# Nanobody variants against a DUF3168 domain-containing protein

Target, a DUF3168 domain-containing protein: MDMFKITTEVRALLLDNPNIVSLIEDKIFPVIAPESTEGDFITYQRDGYKQVYTKYGVADQIPYVNVVAVSDDYNRNQELAVLIYDTLSGDFRNPDIHIQLEDSTEDFIDGKFIQILQFSIQQK

Starting nanobody (VHH), numbered sequentially rather than by an antibody scheme: QLQLVESGGGLVQAGGSLRLSCTASGSTSRMGWFRQGPGKEREFVAYINLITGRIYYADSVKGRFTISRDNAKNTLYLQMNSLKSEDTAVYYCAAFADDDYGELVWGKGTRVTVSS

All structures and binding outcomes here are computed predictions, not measurements.

## 1. Y56->M and A97->T

With Y56->M and A97->T in the starting binder, predicted binding is stronger, and this mutant becomes the incumbent. M56 lies against target P18 as the tyrosine did, while position 97 makes no lasting target contact before or after.

The binder rearranges around target D16: R54 gains a salt bridge and a hydrogen bond to its backbone, Y47 moves its hydrogen bond there from the backbone of target L15, and R30 loses its salt bridge. This may explain the gain, but neither edit can be credited alone.

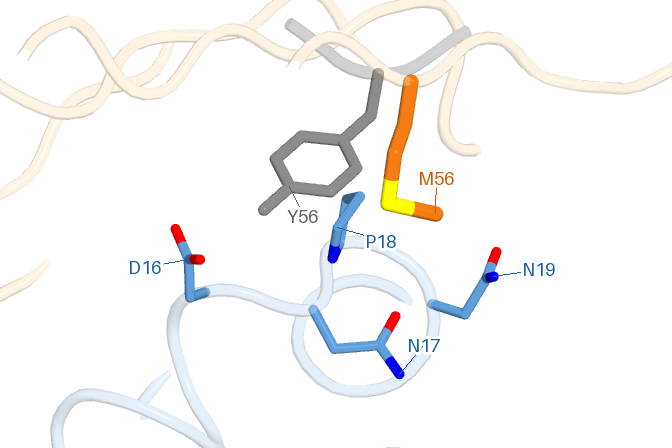
Y56->M beside target D16, N17, P18 and N19, with the old side chain gray, the new one orange and target residues blue. Throughout, dashed lines are the polar contacts of just the one model drawn; the text goes by what most predictions agree on, which may be fewer bonds.

## 2. Y47->F

Y47->F comes out behind the incumbent in the prediction. Phenylalanine still rests on target D16 and P18 but lacks the hydroxyl that hydrogen-bonds to D16. The salt bridge to that aspartate also passes from binder R54 to R30. The hydroxyl probably helps organize this polar cluster.

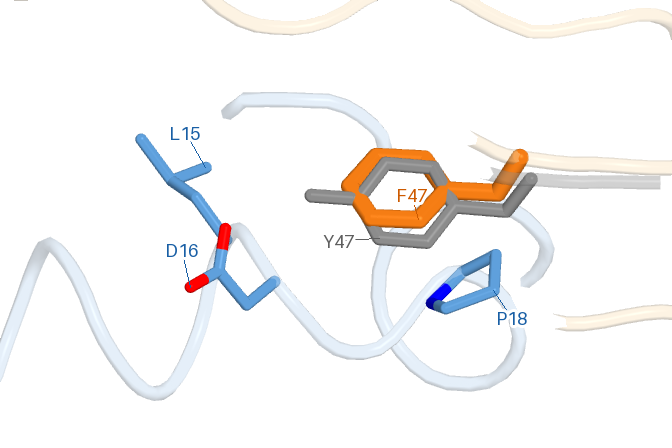
Y47->F with target L15, D16 and P18.

## 3. L104->K

The L104->K mutant is expected to be a much weaker binder. In the incumbent, L104 sits against target V21, E25 and D26, and its backbone hydrogen-bonds to D26. Lysine might seem suited to these acidic neighbors, but the mutant cannot be placed reliably on the target. Loss of leucine's branched, nonpolar fit is a plausible cause.

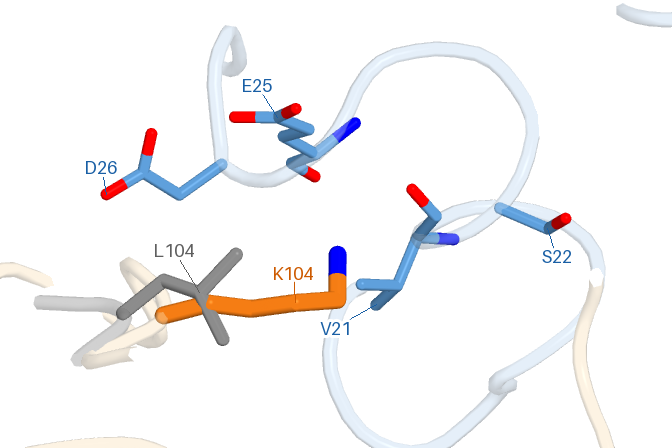
L104->K, overlaid on the incumbent's pose, near target V21, S22, E25 and D26.

## 4. Y47->E

Y47->E is computed to be strongly unfavorable. Tyrosine covers target D16 and P18 and hydrogen-bonds to D16, whereas glutamate only grazes target P18 and V21. Binder N49 and R54 also lose hydrogen bonds to D16, and binder Y101 leaves target P30. Removing the ring and placing a negative charge near an aspartate probably both contribute.

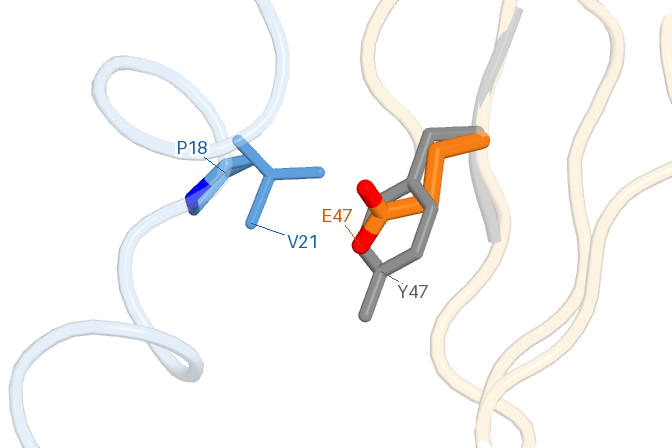
Y47->E near target P18 and V21, with the incumbent overlaid on the mutant's pose.

## 5. R54->I

Predicted binding is far weaker with R54->I. Arginine forms a salt bridge with target D16 and a hydrogen bond to its backbone. Isoleucine can supply neither and hardly reaches that residue. Binder R30 picks up a salt bridge to D16, but this apparently does not compensate.

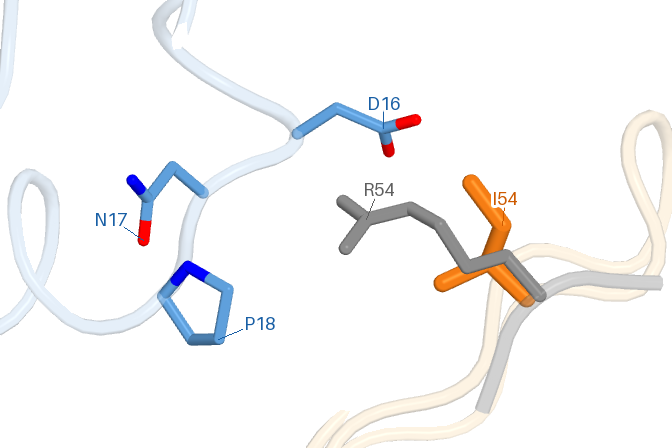
R54->I beside target D16, N17 and P18.

## 6. R54->I and E103->S

Pairing R54->I with E103->S also leaves the mutant far behind in the prediction. Position 54 again loses its bonds to target D16, while position 103 only brushes target D26 as either glutamate or serine. Since R54->I alone has a large cost, it is the likely cause here.

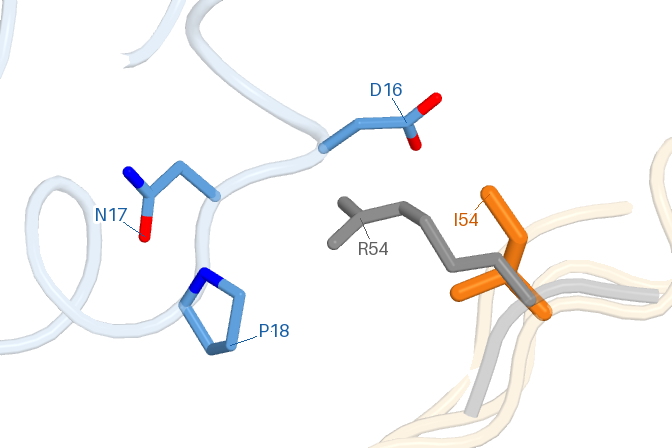
The R54->I edit of the double mutant, with target D16, N17 and P18.

## 7. Y47->H

Y47->H makes predicted binding much weaker. Histidine keeps a hydrogen bond to target D16 and contact with target P18, but the smaller ring no longer lies against D16. Farther away, binder Y101 loses its hydrogen bond to the backbone of target I28 and its contact with target P30. Tyrosine's size may help seat the whole binder, which a hydrogen bond alone does not seem to do.

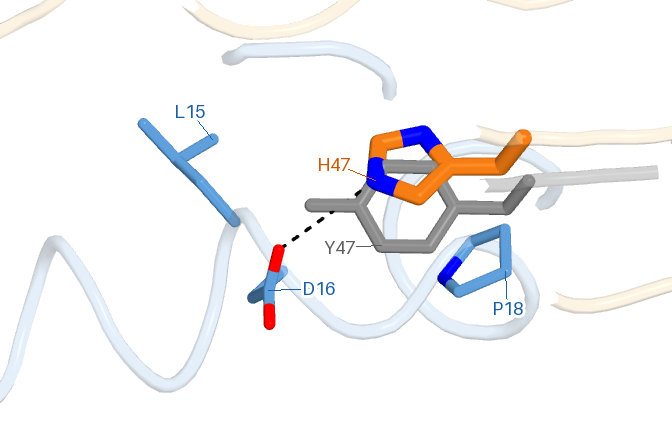
Y47->H next to target L15, D16 and P18.

## 8. G102->P

G102->P is computed to be favorable, and it joins M56 and T97 in the new incumbent. Proline keeps glycine's backbone hydrogen bond to target R11 and adds nonpolar contact with L15 on the target helix, although binder Y101 gives up its own backbone bond to R11. The added packing probably helps, and proline may also stiffen this binder loop, CDR3, in a suitable shape.

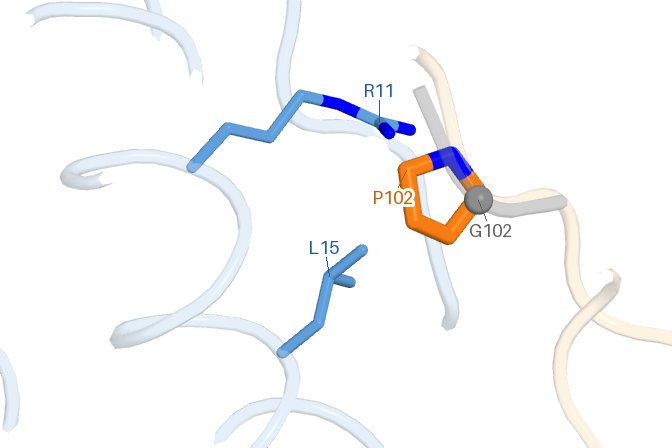
G102->P with target R11 and L15.

## 9. P102->D

The P102->D mutant is expected to be a weaker binder than the incumbent. Aspartate stays against target L15 and replaces the backbone hydrogen bond to target R11 with a salt bridge. Binder Y101 regains its backbone bond to R11, but loses its packing against target R11 and P30 and its hydrogen bond to target I28. The new charge pair seems to be worth less than those neighboring contacts.

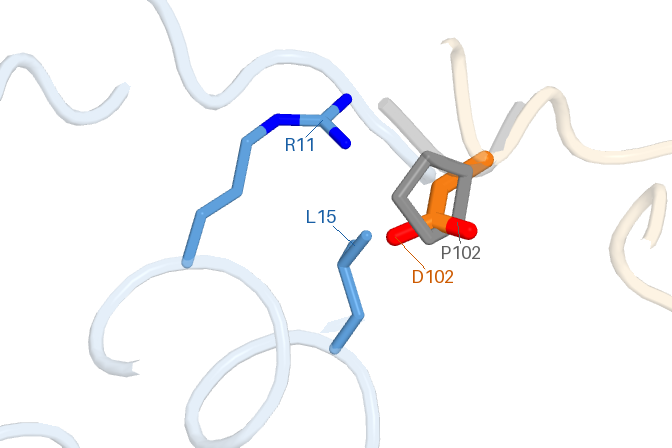
P102->D beside target R11 and L15.

## 10. D100->S

D100->S leaves predicted binding about the same, so it is not kept. Both side chains only skim target T8, which suggests that this loop position contributes little to the interface.

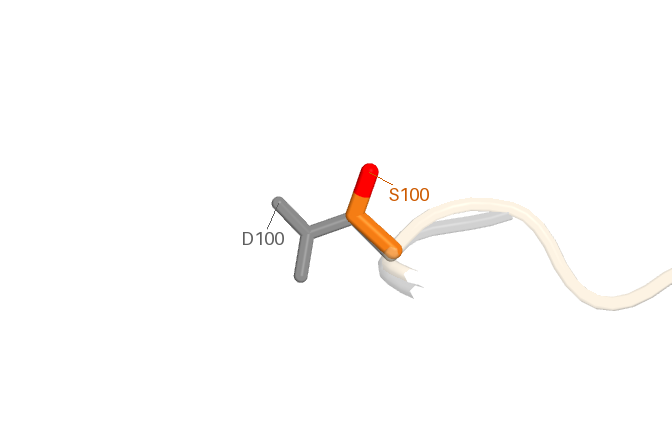
D100->S, with no target residue near enough to be drawn.

## 11. Y47->W and M56->T

Together, Y47->W and M56->T come out behind in the prediction. Tryptophan keeps contact with target P18 but loses tyrosine's packing and hydrogen bond at target D16. The short threonine scarcely reaches P18, where methionine rested. Binder N49 gains contact with D16, while binder R54 loses its bond to that residue's backbone. Either edit could be responsible.

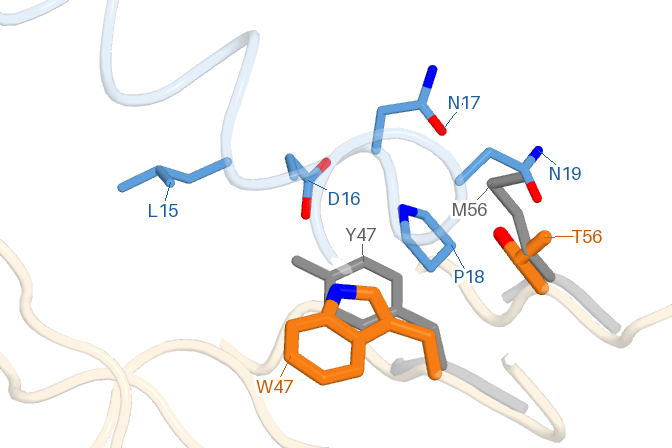
Y47->W and M56->T along target residues L15 to N19.

## 12. R30->G

Predicted binding is essentially unchanged by R30->G, and the incumbent keeps its arginine. Here R30 has only marginal contact with target A12 and D16, so glycine probably removes little. Elsewhere, binder W106 gains a hydrogen bond to target E25 and binder F96 loses contact with target V21.

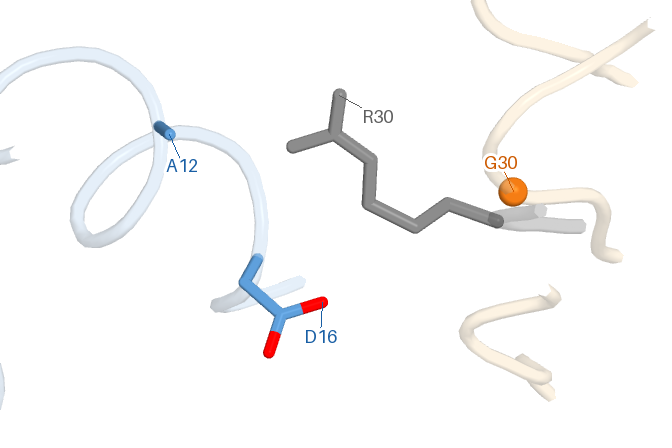
R30->G near target A12 and D16.

## 13. Y101->E and E103->T

The combination of Y101->E and E103->T is computed to be unfavorable. Y101 lies against target R11 and P30 and hydrogen-bonds to the backbone of I28 in a target strand. Glutamate retains only a light touch on R11, despite their opposite charges. Position 103 stays at the fringe of target D26, so the lost tyrosine is the likelier cause, though no mutant isolates it.

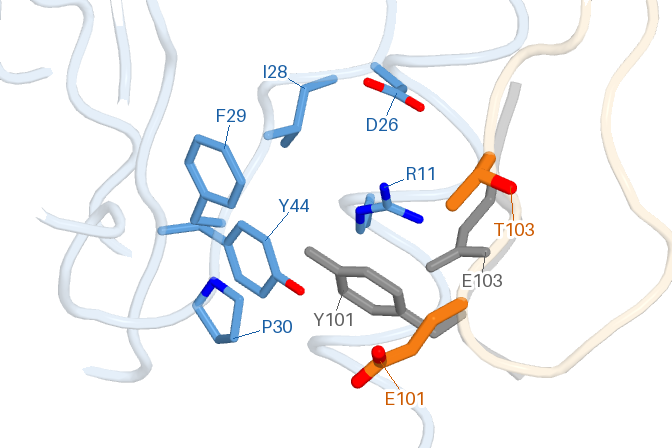
Y101->E and E103->T with target R11, D26, I28, F29, P30 and Y44.

## 14. M56->W

M56->W comes out ahead in the prediction and is carried forward with T97 and P102. Methionine contacts only target P18, whereas the broad indole covers both D16 and P18, which plausibly explains the gain.

The polar contacts shift too. Binder R54 releases target D16, while binder R30 forms a salt bridge with it and settles against target L15. The hydrogen bond from binder Y47 returns from D16 to the backbone of L15.

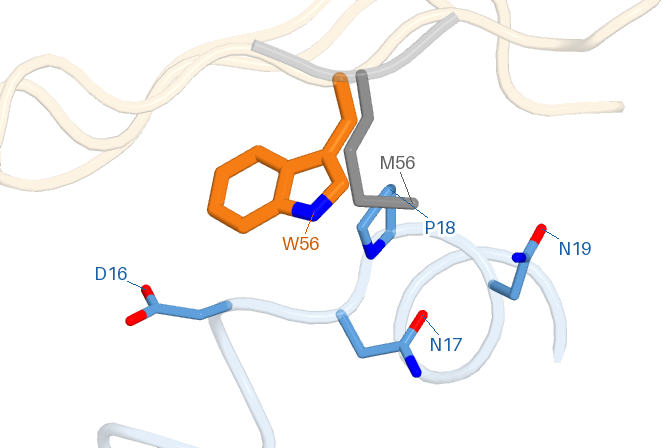
M56->W beside target D16, N17, P18 and N19.

## 15. W56->F

With W56->F, predicted binding is weaker than the new incumbent's. Phenylalanine reaches target P18 but not D16, and binder F96 loses contact with target D26. An aromatic ring alone seems insufficient, and tryptophan's larger surface is probably what matters.

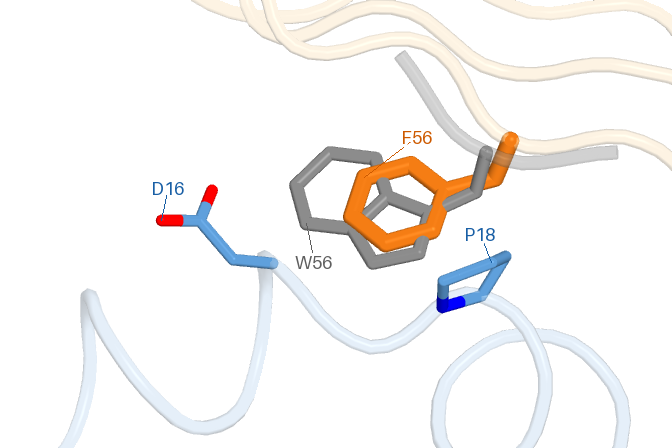
W56->F with target D16 and P18.

## 16. P102->D

P102->D, now alongside W56, is again computed to be unfavorable. Aspartate lies against target R11 and L15, with a salt bridge to R11 in place of proline's backbone bond. Binder Y101 once more loses its contacts with target R11, I28 and P30. The repetition supports the idea that position 102 matters partly through how it places its neighbor.

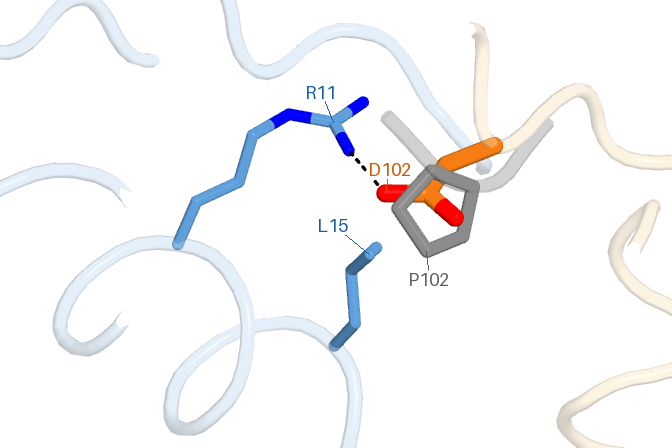
P102->D in the W56 background, with target R11 and L15.

## 17. P102->Y

P102->Y falls far behind in the prediction. Tyrosine keeps contact with target L15 but loses the backbone hydrogen bond to target R11. Binder Y101 gains a backbone bond to R11, yet loses its packing there and its contacts with target I28 and P30. The bulky ring appears to disturb the loop as aspartate does, without a salt bridge to offset the cost.

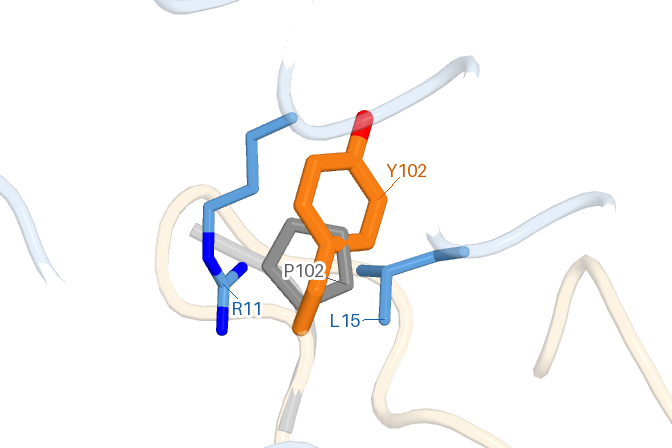
P102->Y next to target R11 and L15.

## 18. L104->Y

A much weaker binder is expected from L104->Y. Tyrosine preserves the packing and backbone hydrogen bond at target D26, and touches target V21 instead of E25. This modest change does not explain so large a drop, though the results for tyrosine and lysine both suggest a site suited to leucine's shape.

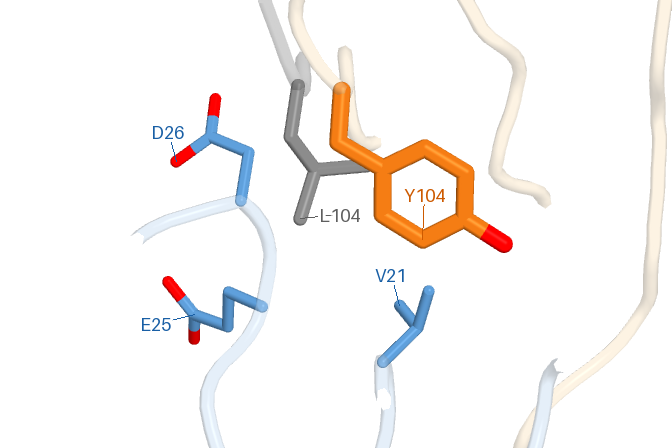
L104->Y among target V21, E25 and D26.

## 19. R54->I

In the W56 incumbent, R54->I makes no clear difference to predicted binding and is not kept. Neither arginine nor isoleucine holds a contact with the target here. The same edit is very costly in mutant 5, where it removes bonds to target D16, so the value of this arginine appears to depend on the residues around it.

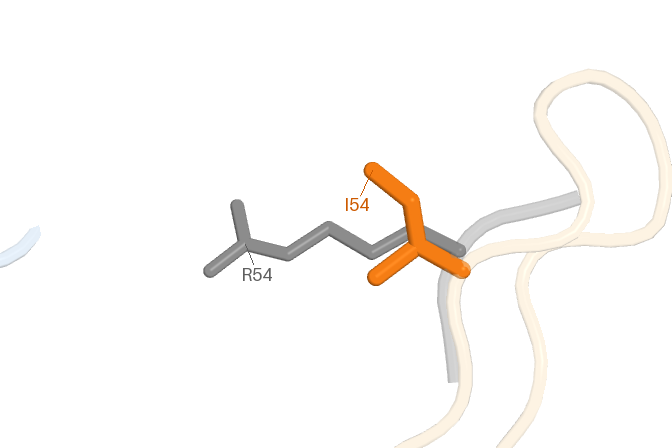
R54->I in the W56 background, with no target residue close enough to be drawn.

## The best design and what the predictions favor

Mutant 14 is the best design overall. It differs from the start by Y56->W, A97->T and G102->P, and its predicted binding is far stronger, with a confidently modelled interface.

Final sequence: QLQLVESGGGLVQAGGSLRLSCTASGSTSRMGWFRQGPGKEREFVAYINLITGRIWYADSVKGRFTISRDNAKNTLYLQMNSLKSEDTAVYYCAAFTDDDYPELVWGKGTRVTVSS

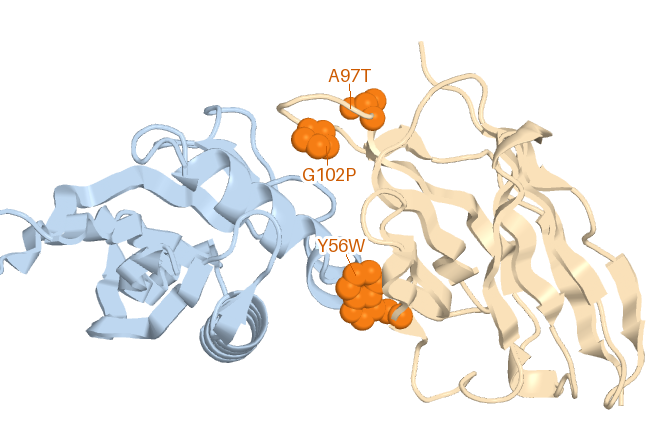
The final complex, with the target pale blue, the binder pale orange and the side chains from Y56->W, A97->T and G102->P as orange spheres.

Around target L15, D16 and P18, the predictions favor large aromatic side chains supported by polar partners. Binder position 47 prefers tyrosine, apparently for both its ring and its hydroxyl, and position 56 prefers tryptophan to methionine or phenylalanine. Target D16 takes a hydrogen bond from binder N49 and a salt bridge from a binder arginine, R30 in the final design. R30 and R54 each tolerate replacement in a background where the other holds that bridge.

At target R11, L15, I28 and P30, the predictions favor binder Y101 followed by P102. At the target's E25 and D26 loop, they favor leucine at binder position 104. Binder F34, F44, F96 and W106 add packing, and binder R42 forms a salt bridge with target E25, though none of these is varied. Binder positions 100 and 103 look peripheral, and the separate effect of T97 is unknown.

The predictions disfavor lysine or tyrosine at binder position 104, glutamate or histidine in particular at 47, and edits at 102 that dislodge Y101. A complementary charge, as tried at binder positions 101, 102 and 104, is predicted to be a poor trade for a side chain that already fits.